# Minibinder mutations against a Polynucleobacter phosphohistidine phosphatase

The target was phosphohistidine phosphatase from Polynucleobacter.

Target sequence: MGSKTLFLLRHAKAKSAGILVEDYDRPLSDKGVKDTKKLANKLHKKDFSCDLVMTSPAVRAITTAQLLSNRLDIPHTHLVINDALYGSDAMVFLKVISAVSKKIDTLMVVGHNPGLMGLASLIAGEPIFLSTCSMVKFSFDFKDWHDIFSKRASKFNLLN

Starting binder sequence: MTKHERLVAELRSLLERFQAWLREHDFDQDDRDFAAYVMKNIDGFTVAELEYYVSLLKQFLAQR

Here is the predicted structure of the unmutated complex.
């Protein structure tokens, strides 16, 4: 029986789209940057580690992932961008996660509501509202990410 | 009143409270877009979808 850990992180608060700024390019707000650093410090105190960080290509998601990874000493080679994570529903998230190498034991996915909280709720078997810059941890008893389609998390907890 | 009708009415009430909360706080645009999406589609949701959104908004508002 293997052990896999999934962290779902909603990006931090972003500035609203302006006339010259498309949704894709909305940067983090000052509050978003502060919240990300606060979360990063909390995780650092808990000796957080993660084998792979996978992020939506939206600027607000990449920036959240980068700020967190820098504070947690997660190498740039362990941060990947996946275009499918932008504006996706829970099934797209599951498909992406199911394809992750079985050598990855701890995976963080940085994405967007409503799809991300839909995924979290599906895995948990109960509704979970994810606020900006909040993270939920899921533990699984499988060895291969492909089994995420058929297995419920053995336990979960909200980190914010 | 049917179960569907009760859930639509309950969800509209929760959405109004959620949107009021968002107006009074510096909150992400994605949350406003989510609320607008739910309101736009509310009459077309299944009972299961309505129950899901009601539960989500109750959870959010209970923590505030």
């Amino acid at each position: 029986m293997g052990s896999k850990t999934l962290f779902l992180l909603r990006h931090a608060k972003a500035k609203s789209a302006g006339i010259l700024v498309e949704d894709y390019d909305r940067p983090l707000s000052d509050k978003g940057v502060k919240d990300t650093k606060k979360l990063a410090n909390k995780l650092h105190k808990k000796d957080f580690s993660c084998d792979l960080v996978m992020t939506s290509p939206a600027v607000r998601a990449i920036t959240t992932a980068q700020l967190l990874s820098n504070r947690l000493d997660i190498p740039h080679t362990h941060l990947v961008i996946n275009d499918a994570l932008y504006g996706s529903d829970a099934m797209v998230f599951l498909k992406v996660i199911s394809a992750v190498s079985k050598k990855i034991d701890t995976l963080m996915v940085v994405g967007h509501n409503p799809g991300l909280m839909g995924l979290a709720s599906l895995i948990a078997g109960e509704p979970i509202f994810l606020s900006t810059c909040s993270m939920v941890k899921f533990s699984f008893d499988f060895k291969d990410w492909h089994d995420i389609f058929s297995k419920r998390a053995s336990k979960f907890n909200l980190l914010n | 009143m049917t179960k569907h009708e009760r859930l639509v009415a309950e969800l509209r009430s929760l959405l109004e409270r959620f949107q009021a909360w968002l107006r009074e706080h510096d909150f992400d645009q994605d949350d406003r877009d989510f609320a607008a999406y739910v309101m736009k589609n509310i009459d077309g949701f299944t009972v299961a979808e309505l129950e899901y959104y009601v539960s989500l908004l109750k959870q959010f508002l209970a923590q505030r």

All structures and binding effects described here were computed, not measured.

## Methionine in place of Gln59

Predicted affinity went down with methionine in place of Gln59. From the binder's third helix, the glutamine had hydrogen-bonded to the backbone of target Pro127 and Phe129. Methionine lay against target Pro127 and Ile128, but that nonpolar contact apparently could not make up for the amide's hydrogen bonds. The starting sequence remained the working design.

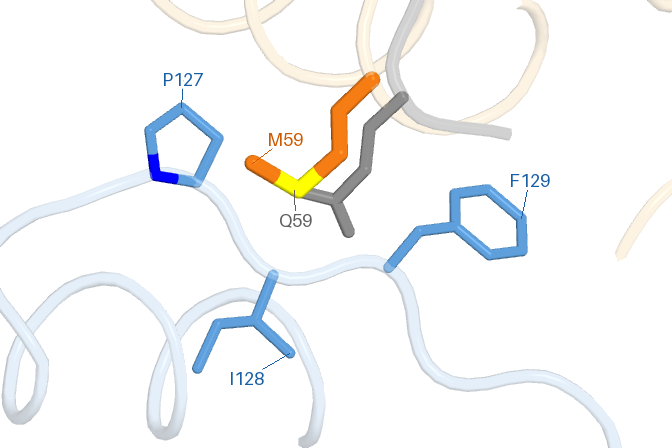
Methionine (orange) in place of Gln59 (gray), with target Pro127, Ile128 and Phe129 in blue. Only one of the repeated predictions is pictured each time, with dashes for its possible hydrogen bonds; some don't hold up in repeat predictions, and the text doesn't count them.

## Asparagine in place of Tyr52

Here asparagine in place of Tyr52 sharply lowered predicted binding. The tyrosine, also in the third helix, had rested against target Ser121. Asparagine made no lasting contact, probably because it was too short to reach across.

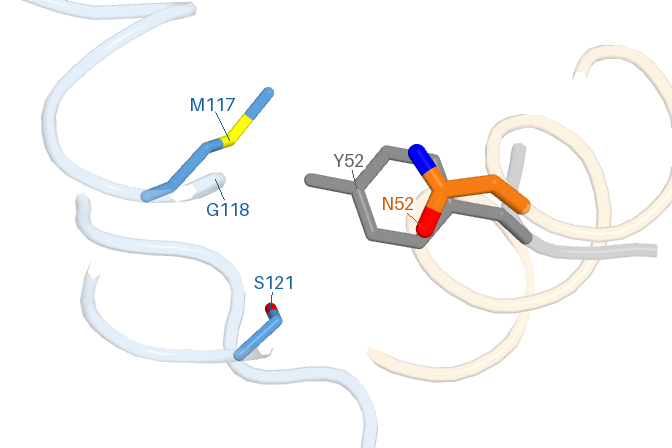
Asparagine in place of Tyr52, with target Met117, Gly118 and Ser121.

## Histidine in place of Arg64

The modelled affinity of the candidate with histidine in place of Arg64 came out about even with the working design. At the binder's C-terminus, arginine had hydrogen-bonded to target Ser131, which histidine only grazed. That bond seemed to be worth little, and arginine stayed.

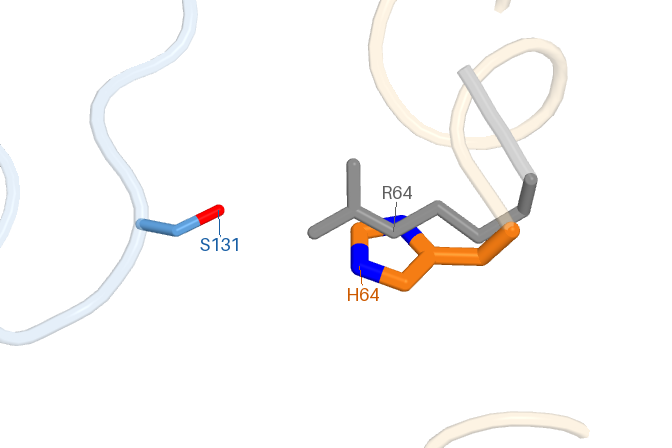
Histidine in place of Arg64, with target Ser131.

## Glutamate in place of Asp30

Glutamate in place of Asp30 made the design bind better in the predictions, and it was carried forward. In the second helix, aspartate had formed salt bridges with target Arg26 and Arg60 and a hydrogen bond to His11, but sat near the target's similarly charged Asp23.

Glutamate bridged target Arg10 and Arg60, nestled against His11 and His112, and hydrogen-bonded to both histidines and the Asn113 backbone. Its extra methylene probably carried the carboxylate further into this basic pocket and away from Asp23.

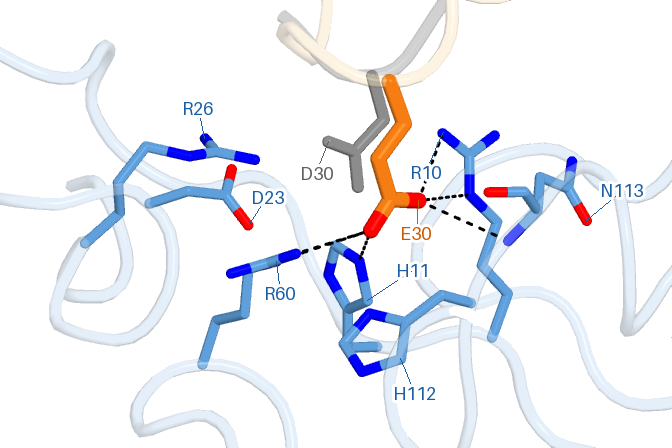
Glutamate in place of Asp30, with target Arg10, His11, Asp23, Arg26, Arg60, His112 and Asn113.

## Glutamine in place of Arg64

Glutamine in place of Arg64 seemed to do little to predicted binding and was not kept. In the Glu30 working design, the terminal arginine only brushed target Ser131, and glutamine found no stable partner, so there was presumably little to lose.

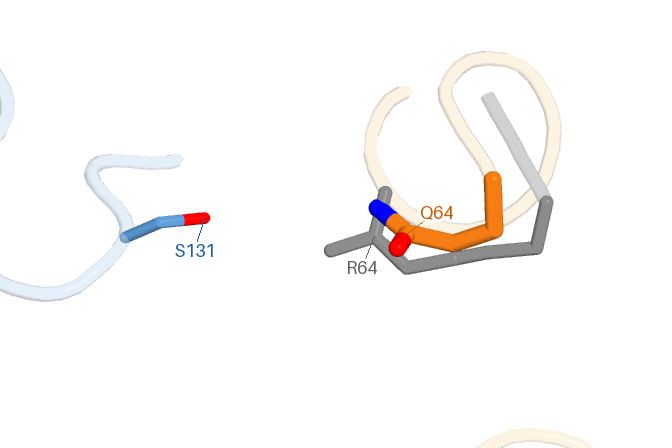
Glutamine in place of Arg64, with target Ser131.

## Lysine in place of Tyr52

With lysine in place of Tyr52, the binder was expected to bind much less strongly. The tyrosine ring now leaned on target Pro127, whereas lysine held no steady contact. Binder Gln59 also lost its hydrogen bond to the target Pro127 backbone and its packing against Ile128. As with asparagine, a polar side chain seemed a poor substitute for a broad ring, even with greater reach.

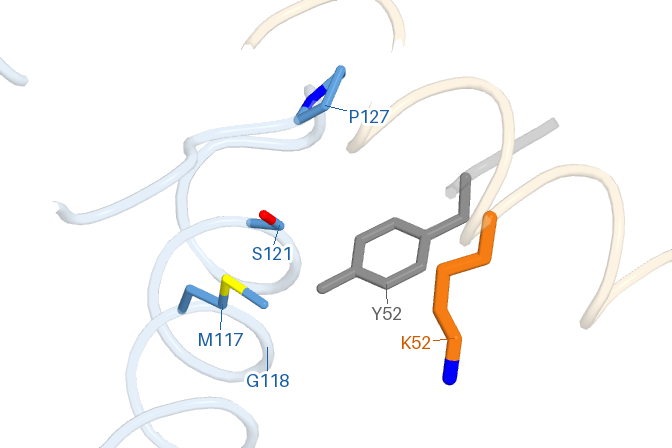
Lysine in place of Tyr52, with target Met117, Gly118, Ser121 and Pro127.

## Tryptophan in place of Gln59

Predicted affinity fell steeply with tryptophan in place of Gln59. The indole met target Phe129, but glutamine's hydrogen bonds to the Pro127 and Phe129 backbone disappeared, as did its contact with Ile128. Together with the methionine result, this suggested that the target loop needed a hydrogen-bonding partner here more than hydrophobic bulk.

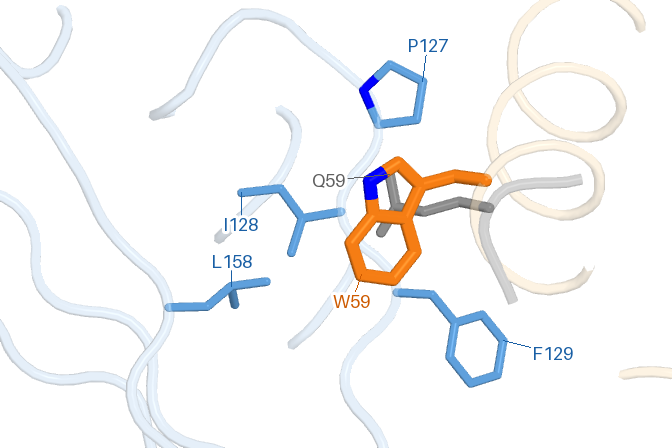
Tryptophan in place of Gln59, with target Pro127, Ile128, Phe129 and Leu158.

## Methionine in place of Phe18

Here methionine in place of Phe18 raised computed binding, and it joined Glu30 in the working design. Old and new side chains both reached from the first helix to target Phe129, and binder Gln59 gained packing against that same residue. The flexible methionine may have let its neighbours settle around the ring, though its own contacts did not explain the gain.

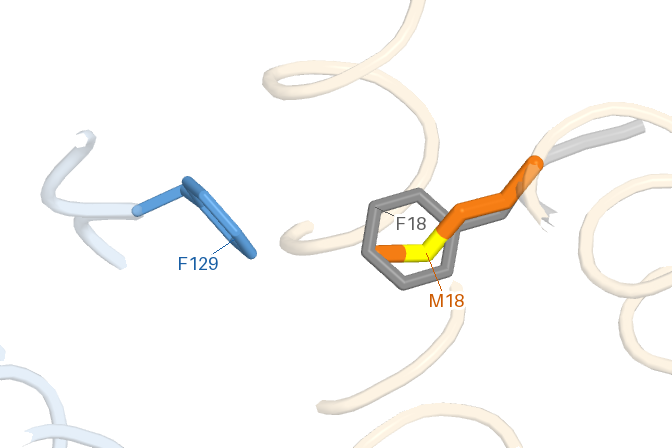
Methionine in place of Phe18, with target Phe129.

## Methionine in place of Phe34

Set against the working design, the candidate with methionine in place of Phe34 came out behind in predicted affinity. From the second helix, phenylalanine had covered a hydrophobic patch formed by target Pro114, Met117 and Phe129. Methionine only skimmed the latter two. Binder Glu30 gained packing against target Asn113, apparently too little to compensate.

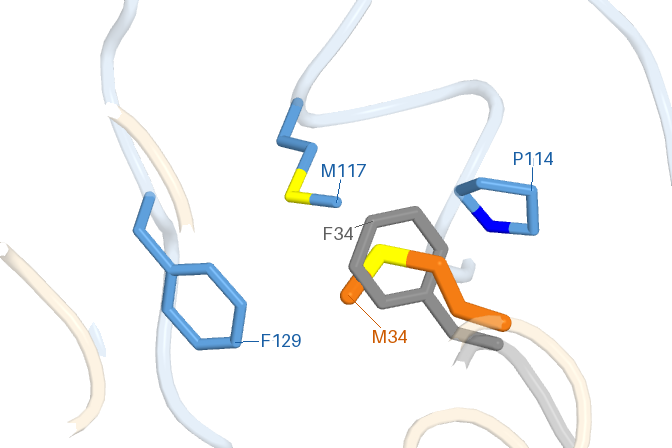
Methionine in place of Phe34, with target Pro114, Met117 and Phe129.

## Asparagine in place of Asp28

Asparagine in place of Asp28 made modelled binding worse. This loop aspartate had formed salt bridges with target Arg10 and Arg26, hydrogen-bonded to the Ala14 backbone and rested on Thr132. Asparagine made only a hydrogen bond to Arg10. Binder Glu30 also lost its packing against target His11 and His112 and its bond to the Asn113 backbone. Since aspartate and asparagine are similar in shape, the missing charge was the likely cause.

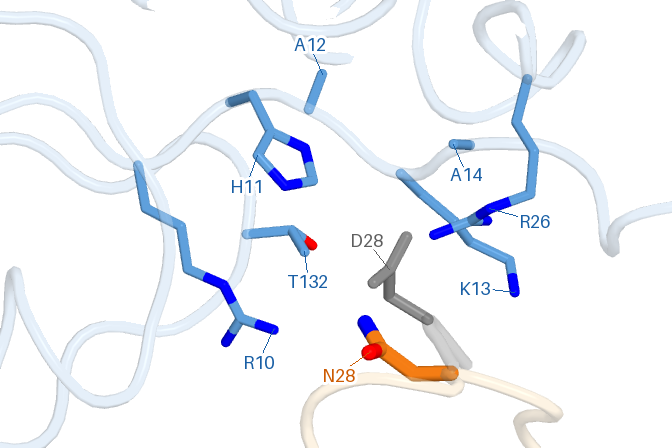
Asparagine in place of Asp28, with target Arg10, Ala14, Arg26 and Thr132.

## Asparagine in place of Phe60

Asparagine in place of the binder's Phe60 seemed to hurt predicted binding badly. Both residues sat against target Phe129 from the third helix, and binder Gln63 even gained a hydrogen bond to the Phe129 backbone. The contacts alone did not account for the drop, although a small amide would plausibly bury the target's ring less well than another aromatic ring.

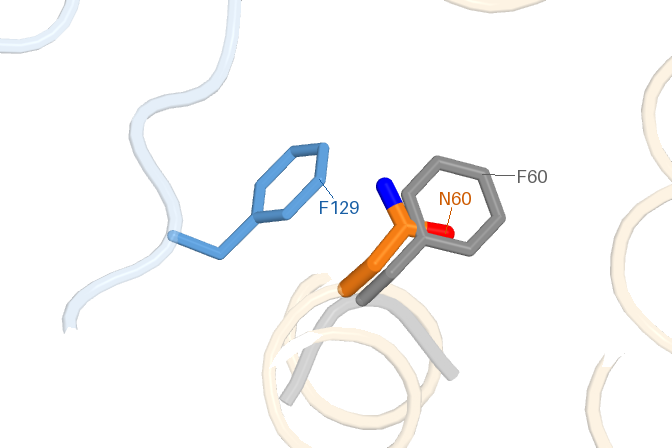
Asparagine in place of Phe60, with target Phe129.

## Proline in place of Asp28

With proline in place of Asp28, the binder was predicted to hold the target far less strongly. Proline made only glancing contact with target Arg10 and Thr132, losing the salt bridges and the Ala14 hydrogen bond. Binder Glu30 switched from target Arg10 to Arg26 and let go of His11, while the backbone of binder Asp26 gained a hydrogen bond to target Lys13. Besides removing the charge, the rigid proline may have reshaped the loop.

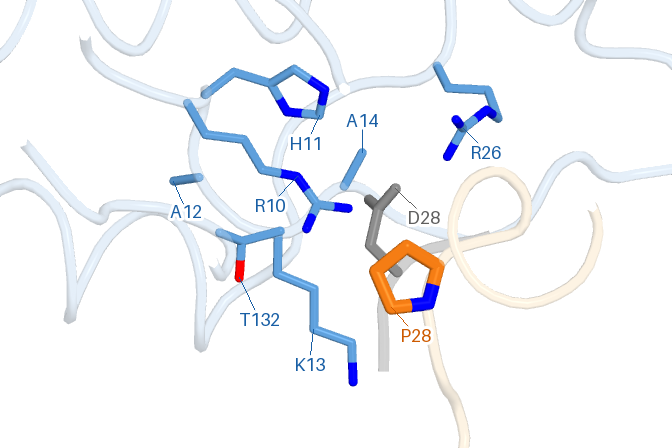
Proline in place of Asp28, with target Arg10, His11, Lys13, Ala14, Arg26 and Thr132.

## Tyrosine in place of Phe34

Computed affinity dropped a long way with tyrosine in place of Phe34. The ring still lay on target Pro114 and Met117 but no longer on Phe129. The added hydroxyl may have been costly to bury in this nonpolar patch, or may have pushed the ring out of position.

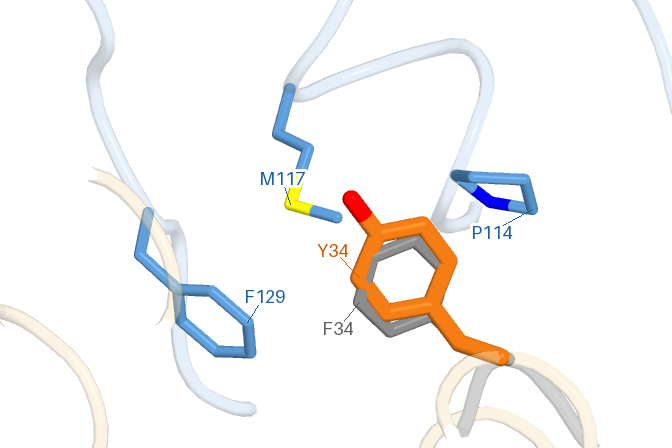
Tyrosine in place of Phe34, with target Pro114, Met117 and Phe129.

## Leucine in place of Asp28

Here leucine in place of Asp28 lowered predicted binding. It exchanged all of aspartate's contacts for packing against target Lys13, which lost its salt bridge to binder Asp26. Binder Glu30 also gave up its packing against target His11 and its bond to the Asn113 backbone. Every uncharged replacement had disturbed Glu30, suggesting that Asp28 helped to seat it.

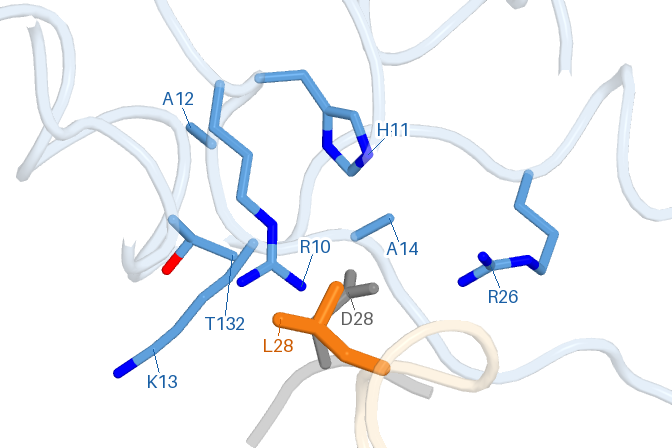
Leucine in place of Asp28, with target Arg10, His11, Lys13, Ala14 and Arg26.

## Leucine in place of Phe34

The expected affinity of the candidate with leucine in place of Phe34 came out behind that of the working design. Leucine kept contact with target Phe129 but left Pro114 and Met117, while binder Glu30 gained packing against target Asn113. Like methionine, it was suitably nonpolar but seemed unable to span the patch.

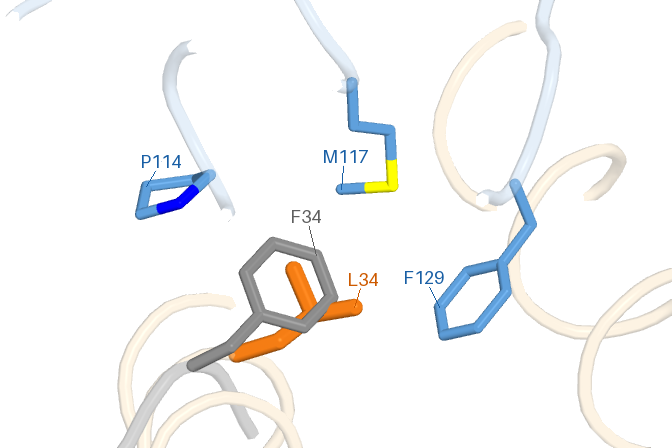
Leucine in place of Phe34, with target Pro114, Met117 and Phe129.

## Arginine in place of Glu30

Arginine in place of Glu30 made predicted binding far worse. It formed a salt bridge with target Asp23 and lay along His112 and Asn113, but lost glutamate's salt bridges and hydrogen bonds and brought positive charge near target Arg60. Binder Asp28 lost its bond to target Ala14, and binder Leu56 its contact with target Met117. The reversed charge probably conflicted with this largely basic pocket.

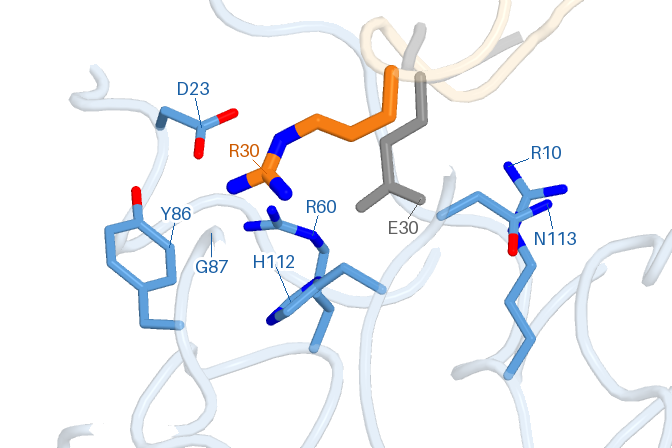
Arginine in place of Glu30, with target Arg10, Asp23, Arg60, His112 and Asn113.

## Tryptophan in place of Gln59, alongside Met18

Tryptophan in place of Gln59, now with Met18 present, again seemed to hurt modelled binding severely. It packed against target Phe129 and Leu158, but gave up the Ile128 contact and the hydrogen bonds to the Pro127 and Phe129 backbone. Reaching another hydrophobic residue apparently did not repay that loss.

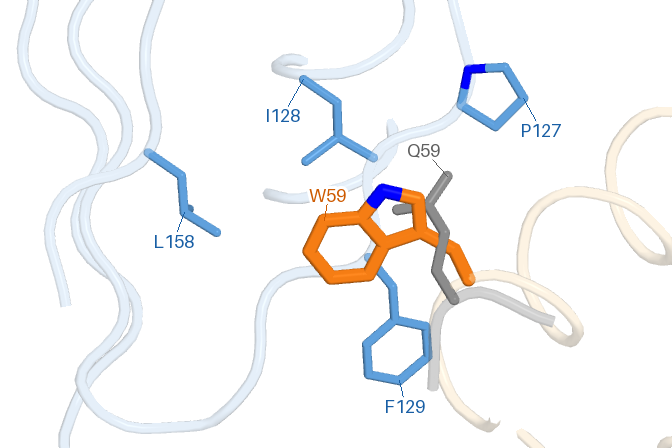
Tryptophan in place of Gln59, with target Pro127, Ile128, Phe129 and Leu158.

## Glutamine in place of Arg64, alongside Met18

With glutamine in place of Arg64, the Met18 working design was predicted to bind more strongly, and the mutation was kept. Arginine had only grazed target Ser131 and glutamine made no persistent contact, so the contacts offered no explanation. The same mutation had come out about even before Met18 was introduced, so its benefit may depend on context.

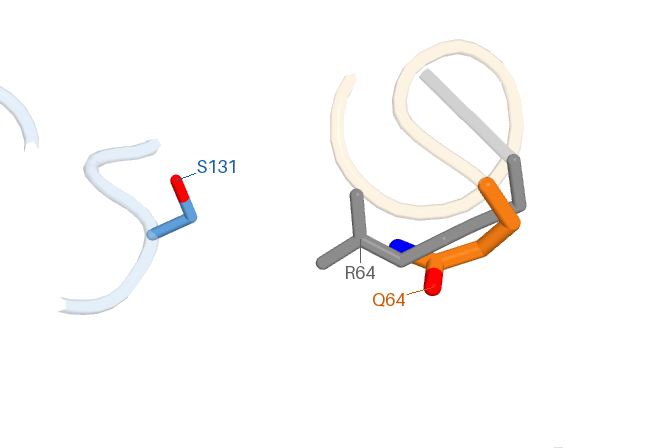
Glutamine in place of Arg64, with target Ser131.

## The resulting design and what the target favored

The best design overall carried methionine in place of Phe18, glutamate in place of Asp30 and glutamine in place of Arg64. Its predicted binding was far better than that of the start, and its interface was modelled with confidence.

Final binder sequence: MTKHERLVAELRSLLERMQAWLREHDFDQEDRDFAAYVMKNIDGFTVAELEYYVSLLKQFLAQQ

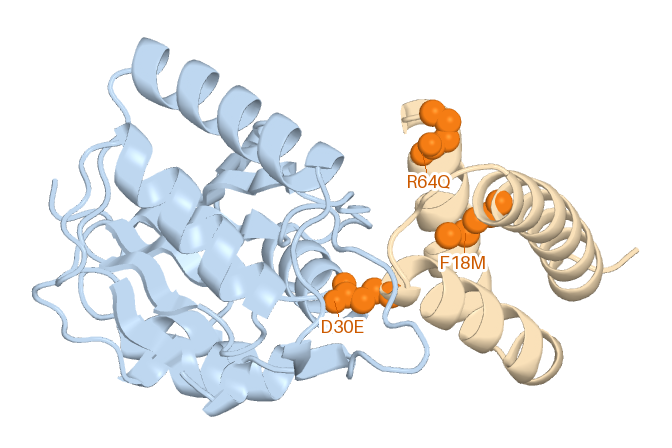
The whole final complex, with the target pale blue, the binder pale orange and side chains that differ from the start as orange spheres.

The predictions favored acidic side chains facing the target's basic pocket. Binder Glu30 reached target Arg10, Arg60, His11 and His112, while binder Asp28 engaged target Arg26 and the Ala14 backbone. Binder Asp26 and Asp31, neither of which was varied, added salt bridges to target Lys13 and Arg10, respectively.

Across the target surface from Pro114 to Phe129, the predictions favored phenylalanine at binder positions 34 and 60, tyrosine at 52 and methionine at 18, alongside the unvaried Leu56. Position 59 did best with glutamine, whose amide bonded to the target backbone. Position 64 needed no direct contact.

They disfavored removing the charge at 28 or reversing it at 30, using aliphatic side chains or adding a hydroxyl at 34, replacing the rings at 52 or 60 with polar side chains, and trading the hydrogen bonds at 59 for hydrophobic bulk.